# A nanobody against a DUF1659 protein, swap by swap

A helical leucine, surrounded by nanobody side chains, stood out at this site on the DUF1659 domain-containing protein from Loigolactobacillus. All structures and outcomes here are model predictions, and experiments might show different effects on binding.

Target sequence: MKNWIKTNVEIKVAGDNIATEASRIFHDVKADVTDAQLDQLGQVVEDLSDDTYVAAVVVNYQRHEAGAVA

Starting nanobody: EVQVVESGGGLVQPGGSLRLSCAASGFDFSSGIDLMAWYRQAPGNQHERVAIIYQDGDTNYPDSVKGRFTISRDNAKNTGYLQMNSLKSEDTAVYYCARAGADEDDDPLGIYWGQGTQVTVSS

Folding the sequences together gives this model.
């Protein structure tokens, strides 16, 4: 039974006008994304924007079926 | 392998319009990463980003082109666009597309640049 739905990655950035972190959300990323891939994505966002990469948040979505039979 | 190819440049009069295209191939689009930016460089100047579009469709432009340039993308064709309206002589430059994504044969994300397309705005 498949309970994973999707993984999103939120790249947190700071810029000249950002007193706190702002988020750039990447939808439907691979479920097994590695720390190295997260940092590379953050660097890509930094290189193509005026913002500074500060963190990445991995969000996994899972489905639990009501009344499921084991 | 990954290829990024710009097209649509040319000669136009001030006040005119052009639409640039940025076609990409060789990316692993199933990775969920698709980030595109347009840069330009005039002779003797440093490059300048003129548009960026994020995967979620959010966009950003510098004041020099805001309201005149529009970045967009057609996911079905793996192609991005830069619509340039109300062109001025100072918009004359080579325009480069940058695409970010994973190589279809490789895990590491990268930024891939096209060869550039010349836009000339002359009276």
């Amino acid at each position: 039974m498949k309970n994973w739905i999707k993984t999103n990655v939120e790249i947190k950035v700071a810029g000249d006008n950002i007193a706190t972190e702002a988020s750039r959300i990447f939808h439907d990323v691979k479920a097994d994304v590695t720390d190295a891939q997260l940092d590379q994505l953050g660097q890509v966002v930094e290189d193509l924007s005026d913002d500074t990469y500060v963190a990445a948040v991995v969000v996994n979505y899972q489905r639990h079926e009501a009344g499921a039979v084991a | 392998e990954v290829q990024v190819v710009e097209s649509g440049g040319g000669l136009v009069q001030p006040g005119g319009s052009l639409r640039l295209s940025c076609a990409a191939s060789g990316f692993d689009f199933s990775s969920g990463i698709d980030l595109m930016a347009w840069y330009r460089q005039a002779p003797g100047n440093q490059h300048e980003r003129v548009a960026i579009i994020y995967q979620d469709g959010d966009t950003n432009y510098p004041d020099s082109v805001k309201g005149r340039f529009t970045i967009s993308r057609d996911n079905a064709k793996n192609t991005g666009y830069l619509q340039m309206n109300s062109l001025k002589s100072e918009d004359t430059a080579v325009y480069y597309c940058a695409r970010a994504g994973a190589d279809e044969d490789d895990d590491p994300l990268g930024i891939y640049w096209g060869q550039g397309t010349q836009v000339t705005v002359s009276s």

That leucine was target L48, enclosed by binder L35, Y39, I52 and I111. Nearby, the binder's CDR3 loop lay along the helix at target Q40, L41 and V44, while CDR2 met a strand carrying target R24, F26 and H27. Each design was compared with the parent sequence, meaning the best one so far. All swaps were in the binder.

## 1. S31D and A37M

Combining S31D in CDR1 with A37M ranked worse. Binder S31 had grazed target D28, V29 and K30, and A37 had grazed target L48, but the variant could not be placed reliably. Charge repulsion near target D28 and crowding by methionine were both plausible causes.

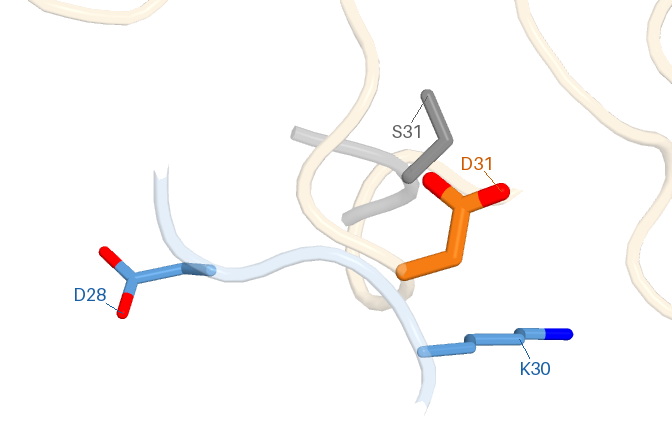
S31D beside target D28 and K30, with the old side chain in gray, the new one in orange and target residues in blue. Each close-up shows one of several predicted models, with close polar atoms joined by dashes; the text follows the consensus of the predictions, so the two can differ.

## 2. P108H

The CDR3 swap P108H was predicted to be tolerated, leaving the rank about the same. Proline had brushed target Q40, whereas histidine found no lasting partner. Binder Q55 lost its contacts with target H27, and binder L35 with target V45, at no evident cost. The parent sequence was retained.

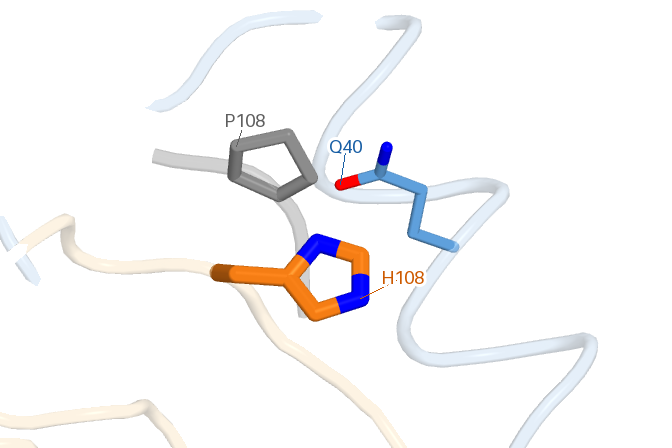
P108H near target Q40.

## 3. Y54Q and D56H

Together, Y54Q and D56H in CDR2 ranked worse. Binder Y54 had rested against target R24, with D56 at the fringe of target H27. No dependable arrangement emerged for the variant. Removing an aromatic face from the arginine may have mattered, although the two swaps could not be separated.

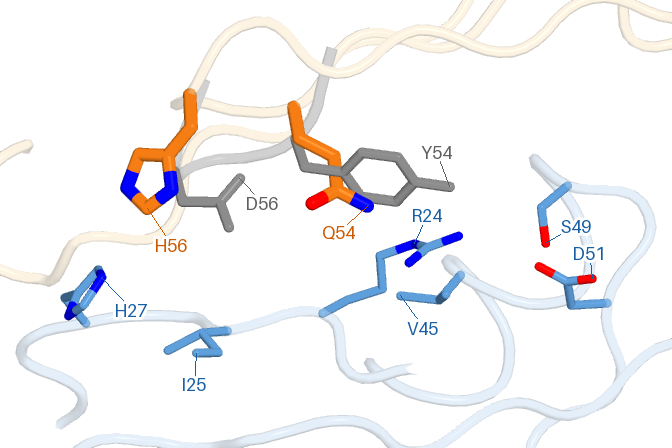
Y54Q and D56H with target R24, I25, H27, V45, S49 and D51.

## 4. D107G and L109I

The design with D107G and L109I in CDR3 ranked better and became the parent sequence. Isoleucine kept leucine's contacts with target Q40 and L41, including the backbone hydrogen bond to Q40, and also reached target Q37. Glycine, like the aspartate before it, only skimmed Q37.

A better fit of the branched side chain, or a more flexible loop, could explain the gain. It came despite losses elsewhere, including the hydrogen bond from binder Y39 to the backbone of target D47.

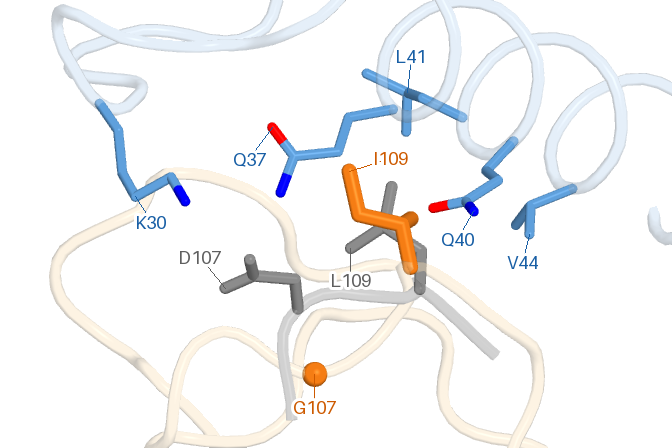
L109I and D107G with target K30, Q37, Q40, L41 and V44.

## 5. Y54P

Y54P was predicted to be severely damaging. Tyrosine had lain against target R24, and the proline variant had no trustworthy placement. Proline removes both the aromatic ring and a backbone hydrogen-bond donor, so it may have disturbed the shape of CDR2 as well as the contact.

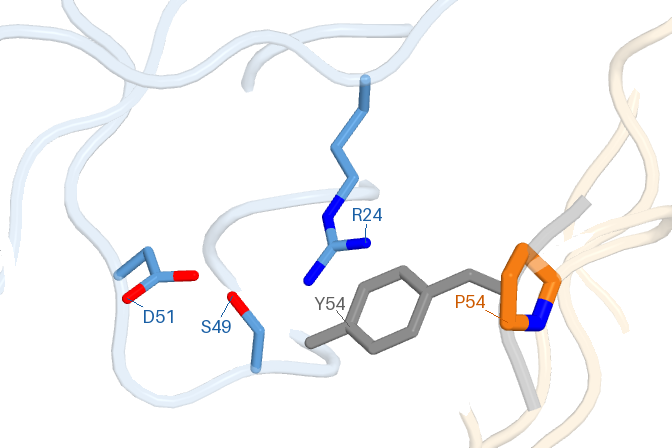
Y54P laid onto the earlier design's pose, beside target R24, S49 and D51.

## 6. G110W

With G110W in CDR3, the rank was essentially unchanged, and the swap was not kept. Despite its bulk, tryptophan made only the glancing contact with target V44 that glycine had made. Binder G107 gained a backbone hydrogen bond to target Q37, but binder D106 approached the like-charged target D32. These effects may have offset each other.

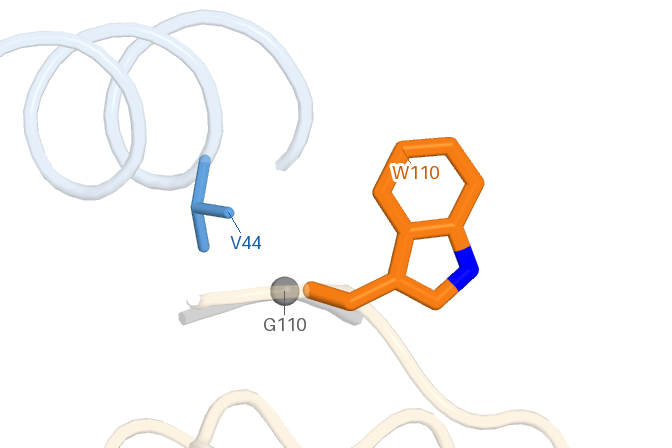
G110W near target V44.

## 7. G110V and I111M

Pairing G110V with I111M ranked worse. Valine remained marginal to target V44, and methionine met target V44 and L48 as isoleucine had. Binder I109 lost its packing against target Q40, while the hydrogen bond and like-charge approach of design 6 reappeared. Flexible methionine may have fitted the helix less well, but neither swap was tested alone.

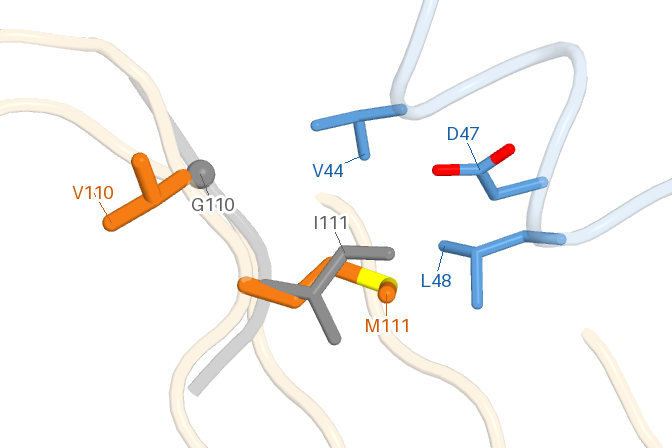
I111M and G110V with target V44, D47 and L48.

## 8. D34F

D34F in CDR1 was predicted to be advantageous and was carried forward. Aspartate had lacked a stable target contact, and phenylalanine only brushed target F26, but neighbouring binder L35 now reached target V44. The benefit may therefore have been indirect, with a nonpolar ring in place of a charge helping to seat CDR1 against the hydrophobic patch.

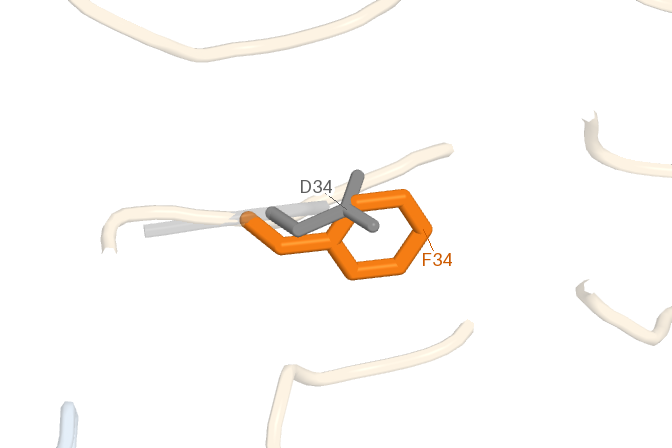
D34F, with no target residue close enough to be drawn.

## 9. F34Y

Adding a hydroxyl through F34Y ranked worse. The ring's light contact with target F26 disappeared, as did a salt bridge between binder D28 and target K30, although binder L35 gained contact with F26. The position seemed to prefer a wholly nonpolar ring, perhaps through its influence on the loop.

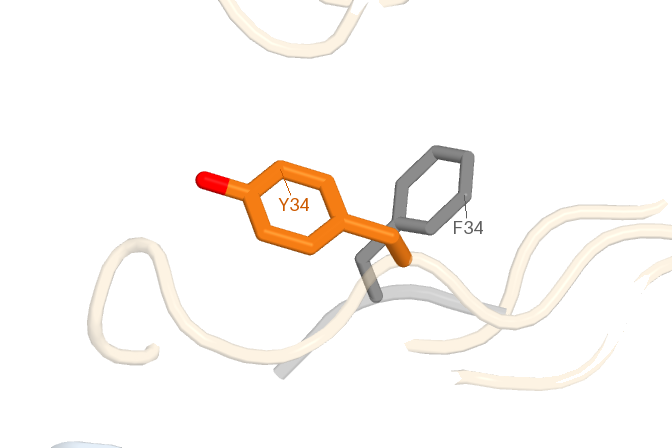
F34Y, with no target residue within drawing range.

## 10. Y54D

The swap Y54D was predicted to be damaging. Aspartate stayed against target R24 and formed a salt bridge with it, and binder D56 gained a hydrogen bond to target H27. However, binder D58 lost its own bridge to R24. The design apparently traded one ion pair for another while giving up the aromatic ring.

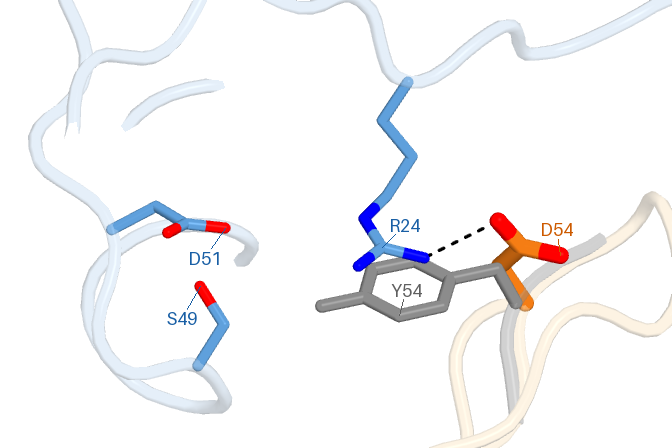
Y54D with target R24, S49 and D51.

## 11. Y54F

Y54F, which removed only the hydroxyl, ranked worse. Phenylalanine still lay against target R24 and also met target S49. Among several distant shifts, binder D28 lost its bridge to target K30, and binder I109 its packing against target Q40. The hydroxyl seemed useful in this polar neighbourhood, although no specific hydrogen bond accounted for it.

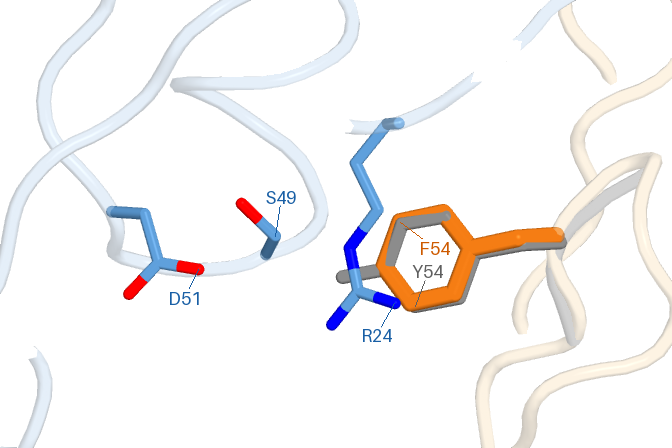
Y54F beside target R24, S49 and D51.

## 12. Y54Q

On its own, Y54Q ranked far worse than the parent sequence. Glutamine maintained contact with target R24, but adjacent binder Q55 lost its hydrogen bond to the backbone of target H27. A flexible amide was probably a poor substitute for a flat ring in holding CDR2 against the strand.

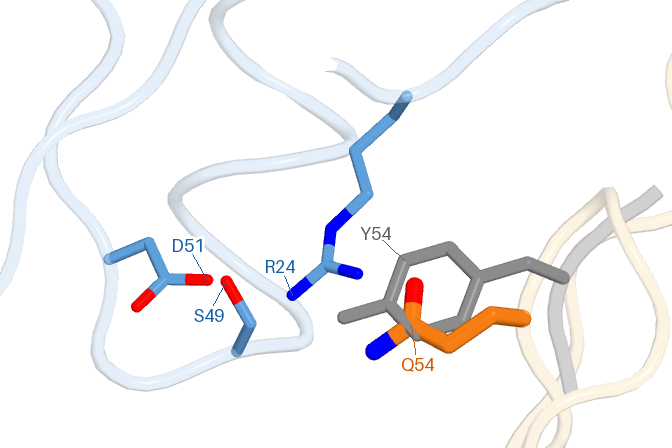
Y54Q near target R24, S49 and D51.

## 13. F34Y and I109V

The combination of F34Y and I109V was predicted to be strongly damaging. Tyrosine again lost the light contact with target F26, and binder L35 withdrew from target V44. Valine preserved isoleucine's contacts with target Q37, Q40 and L41. Since F34Y alone had cost less, the shorter side chain probably added to the penalty by filling its space less completely.

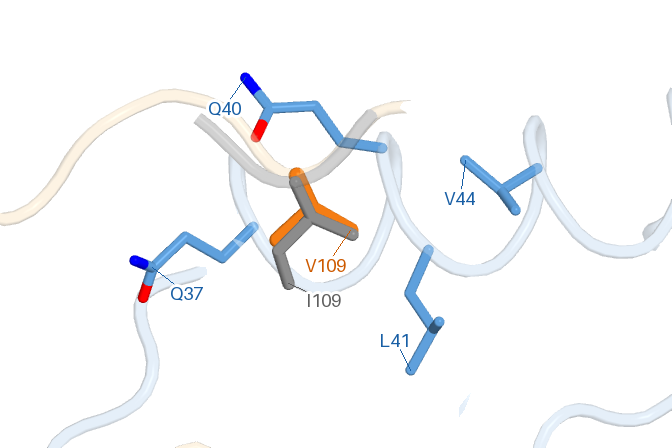
I109V with target Q37, Q40, L41 and V44.

## 14. Y54K

The Y54K design ranked far worse. Its position on the target was too uncertain for contacts to be read. Lysine put a positive charge where tyrosine had adjoined target R24, so repulsion, added to the loss of the ring, was a reasonable explanation.

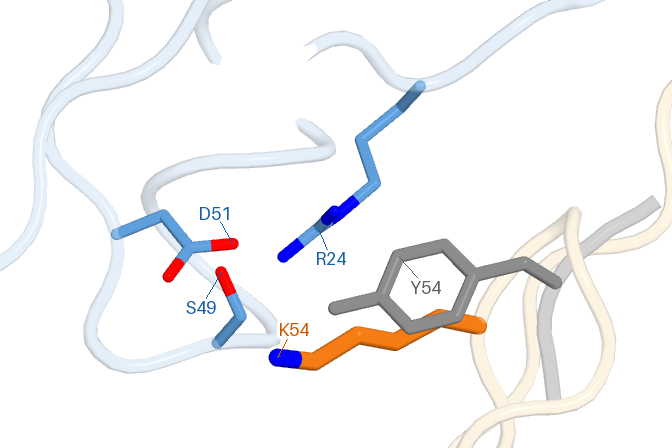
Y54K alongside target R24, S49 and D51.

## 15. I33P and D106L

Introducing I33P in CDR1 with D106L in CDR3 was predicted to be highly damaging. Proline retained the contacts with target F26 and L41. Leucine gave up the salt bridge from binder D106 to target K30 and found no steady replacement, and binder I109 lost its packing against target Q40. Either the missing charge or a constrained CDR1 backbone could have been responsible.

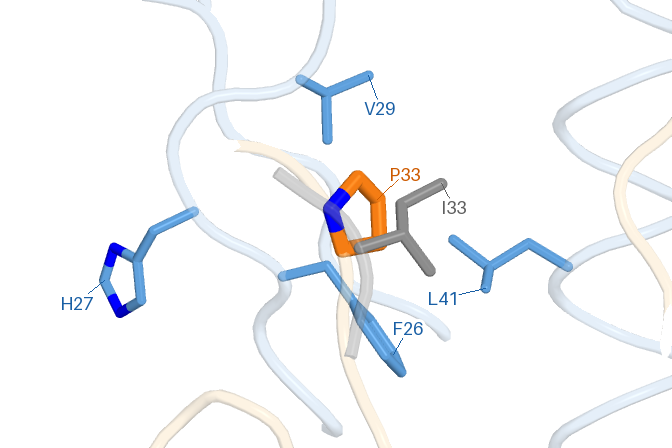
I33P among target F26, H27, V29 and L41.

## 16. I33L and I111N

I33L together with I111N ranked far worse. Leucine kept contact with target L41 but lost target F26, which binder L35 picked up. Where I111 had nestled against target V44 and L48, asparagine only skimmed them and D47. A small polar amide suits such a greasy surface poorly, making it a likely but unproven contributor.

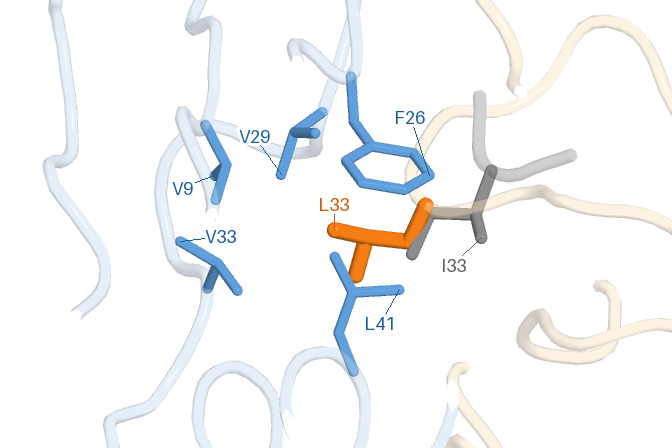
I33L among target V9, F26, V29, V33 and L41.

## 17. I109T

The single swap I109T ranked worse. Threonine made only faint contact with target Q40, L41 and V44, losing isoleucine's close fit and backbone hydrogen bond to Q40. Binder I33 also parted from target L41. Threonine branches as isoleucine does, so size and hydrophobicity appeared to matter beyond branching alone.

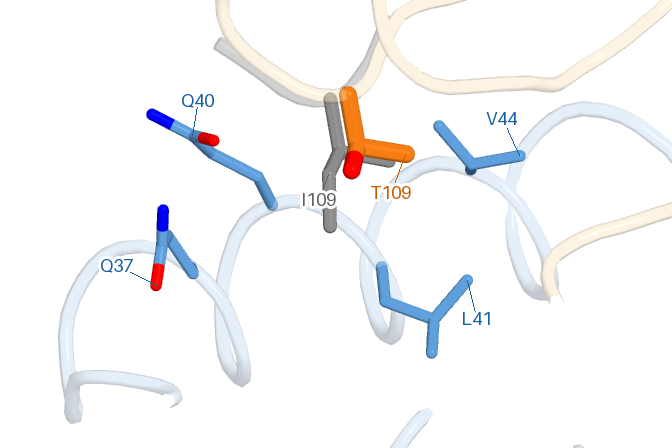
I109T beside target Q37, Q40, L41 and V44.

## 18. P108A

P108A in CDR3 ranked better and was kept. Alanine, like proline, merely grazed target Q40, but neighbouring binder G107 gained a backbone hydrogen bond to target Q37, while binder I33 lost contact with target F26. Releasing proline's constraint may have let the loop settle. The hydrogen bond alone was an incomplete explanation, since designs 6 and 7 had it too, and histidine had replaced this proline without benefit in an earlier parent sequence.

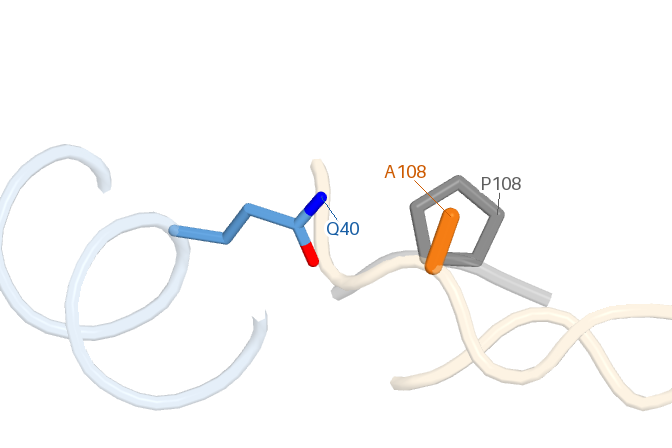
P108A near target Q40.

## What this target wants from a binder

Design 18 was the best overall. It carried D34F, D107G, P108A and L109I, ranked far better than the start and had a confidently predicted interface.

Final nanobody: EVQVVESGGGLVQPGGSLRLSCAASGFDFSSGIFLMAWYRQAPGNQHERVAIIYQDGDTNYPDSVKGRFTISRDNAKNTGYLQMNSLKSEDTAVYYCARAGADEDDGAIGIYWGQGTQVTVSS

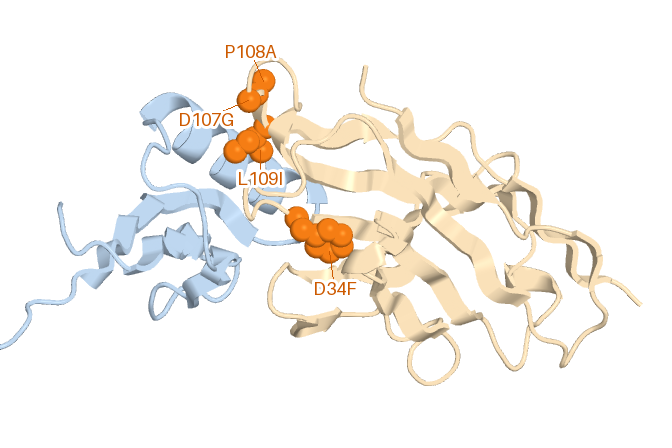
The whole final complex, with the target in pale blue, the binder in pale orange and side chains that differ from the start as orange spheres.

The predictions favored hydrophobic cover for target L41, V44, V45 and L48, supplied by binder I33, L35, Y39, I52, A100, I109 and I111. Isoleucine was the preferred side chain at binder position 109. Small residues at 107 and 108 accompanied a CDR3 whose backbone hydrogen-bonded to target Q37 and Q40. At binder position 34, phenylalanine was favored over aspartate and tyrosine despite little direct contact.

Around this patch, the models favored polar partners: binder D58 with target R24, binder R49 with target D50, binder D28 with target K30, and binder Q55 with the backbone of target H27. Tyrosine at binder position 54, lying against target R24, outranked every replacement tried.

The predictions argued against replacing that tyrosine, especially with proline, lysine or glutamine, and against smaller or more polar residues at binder position 109. Less certainly, because the swaps came in pairs, they also favored leaving binder I33, D106 and I111 in place.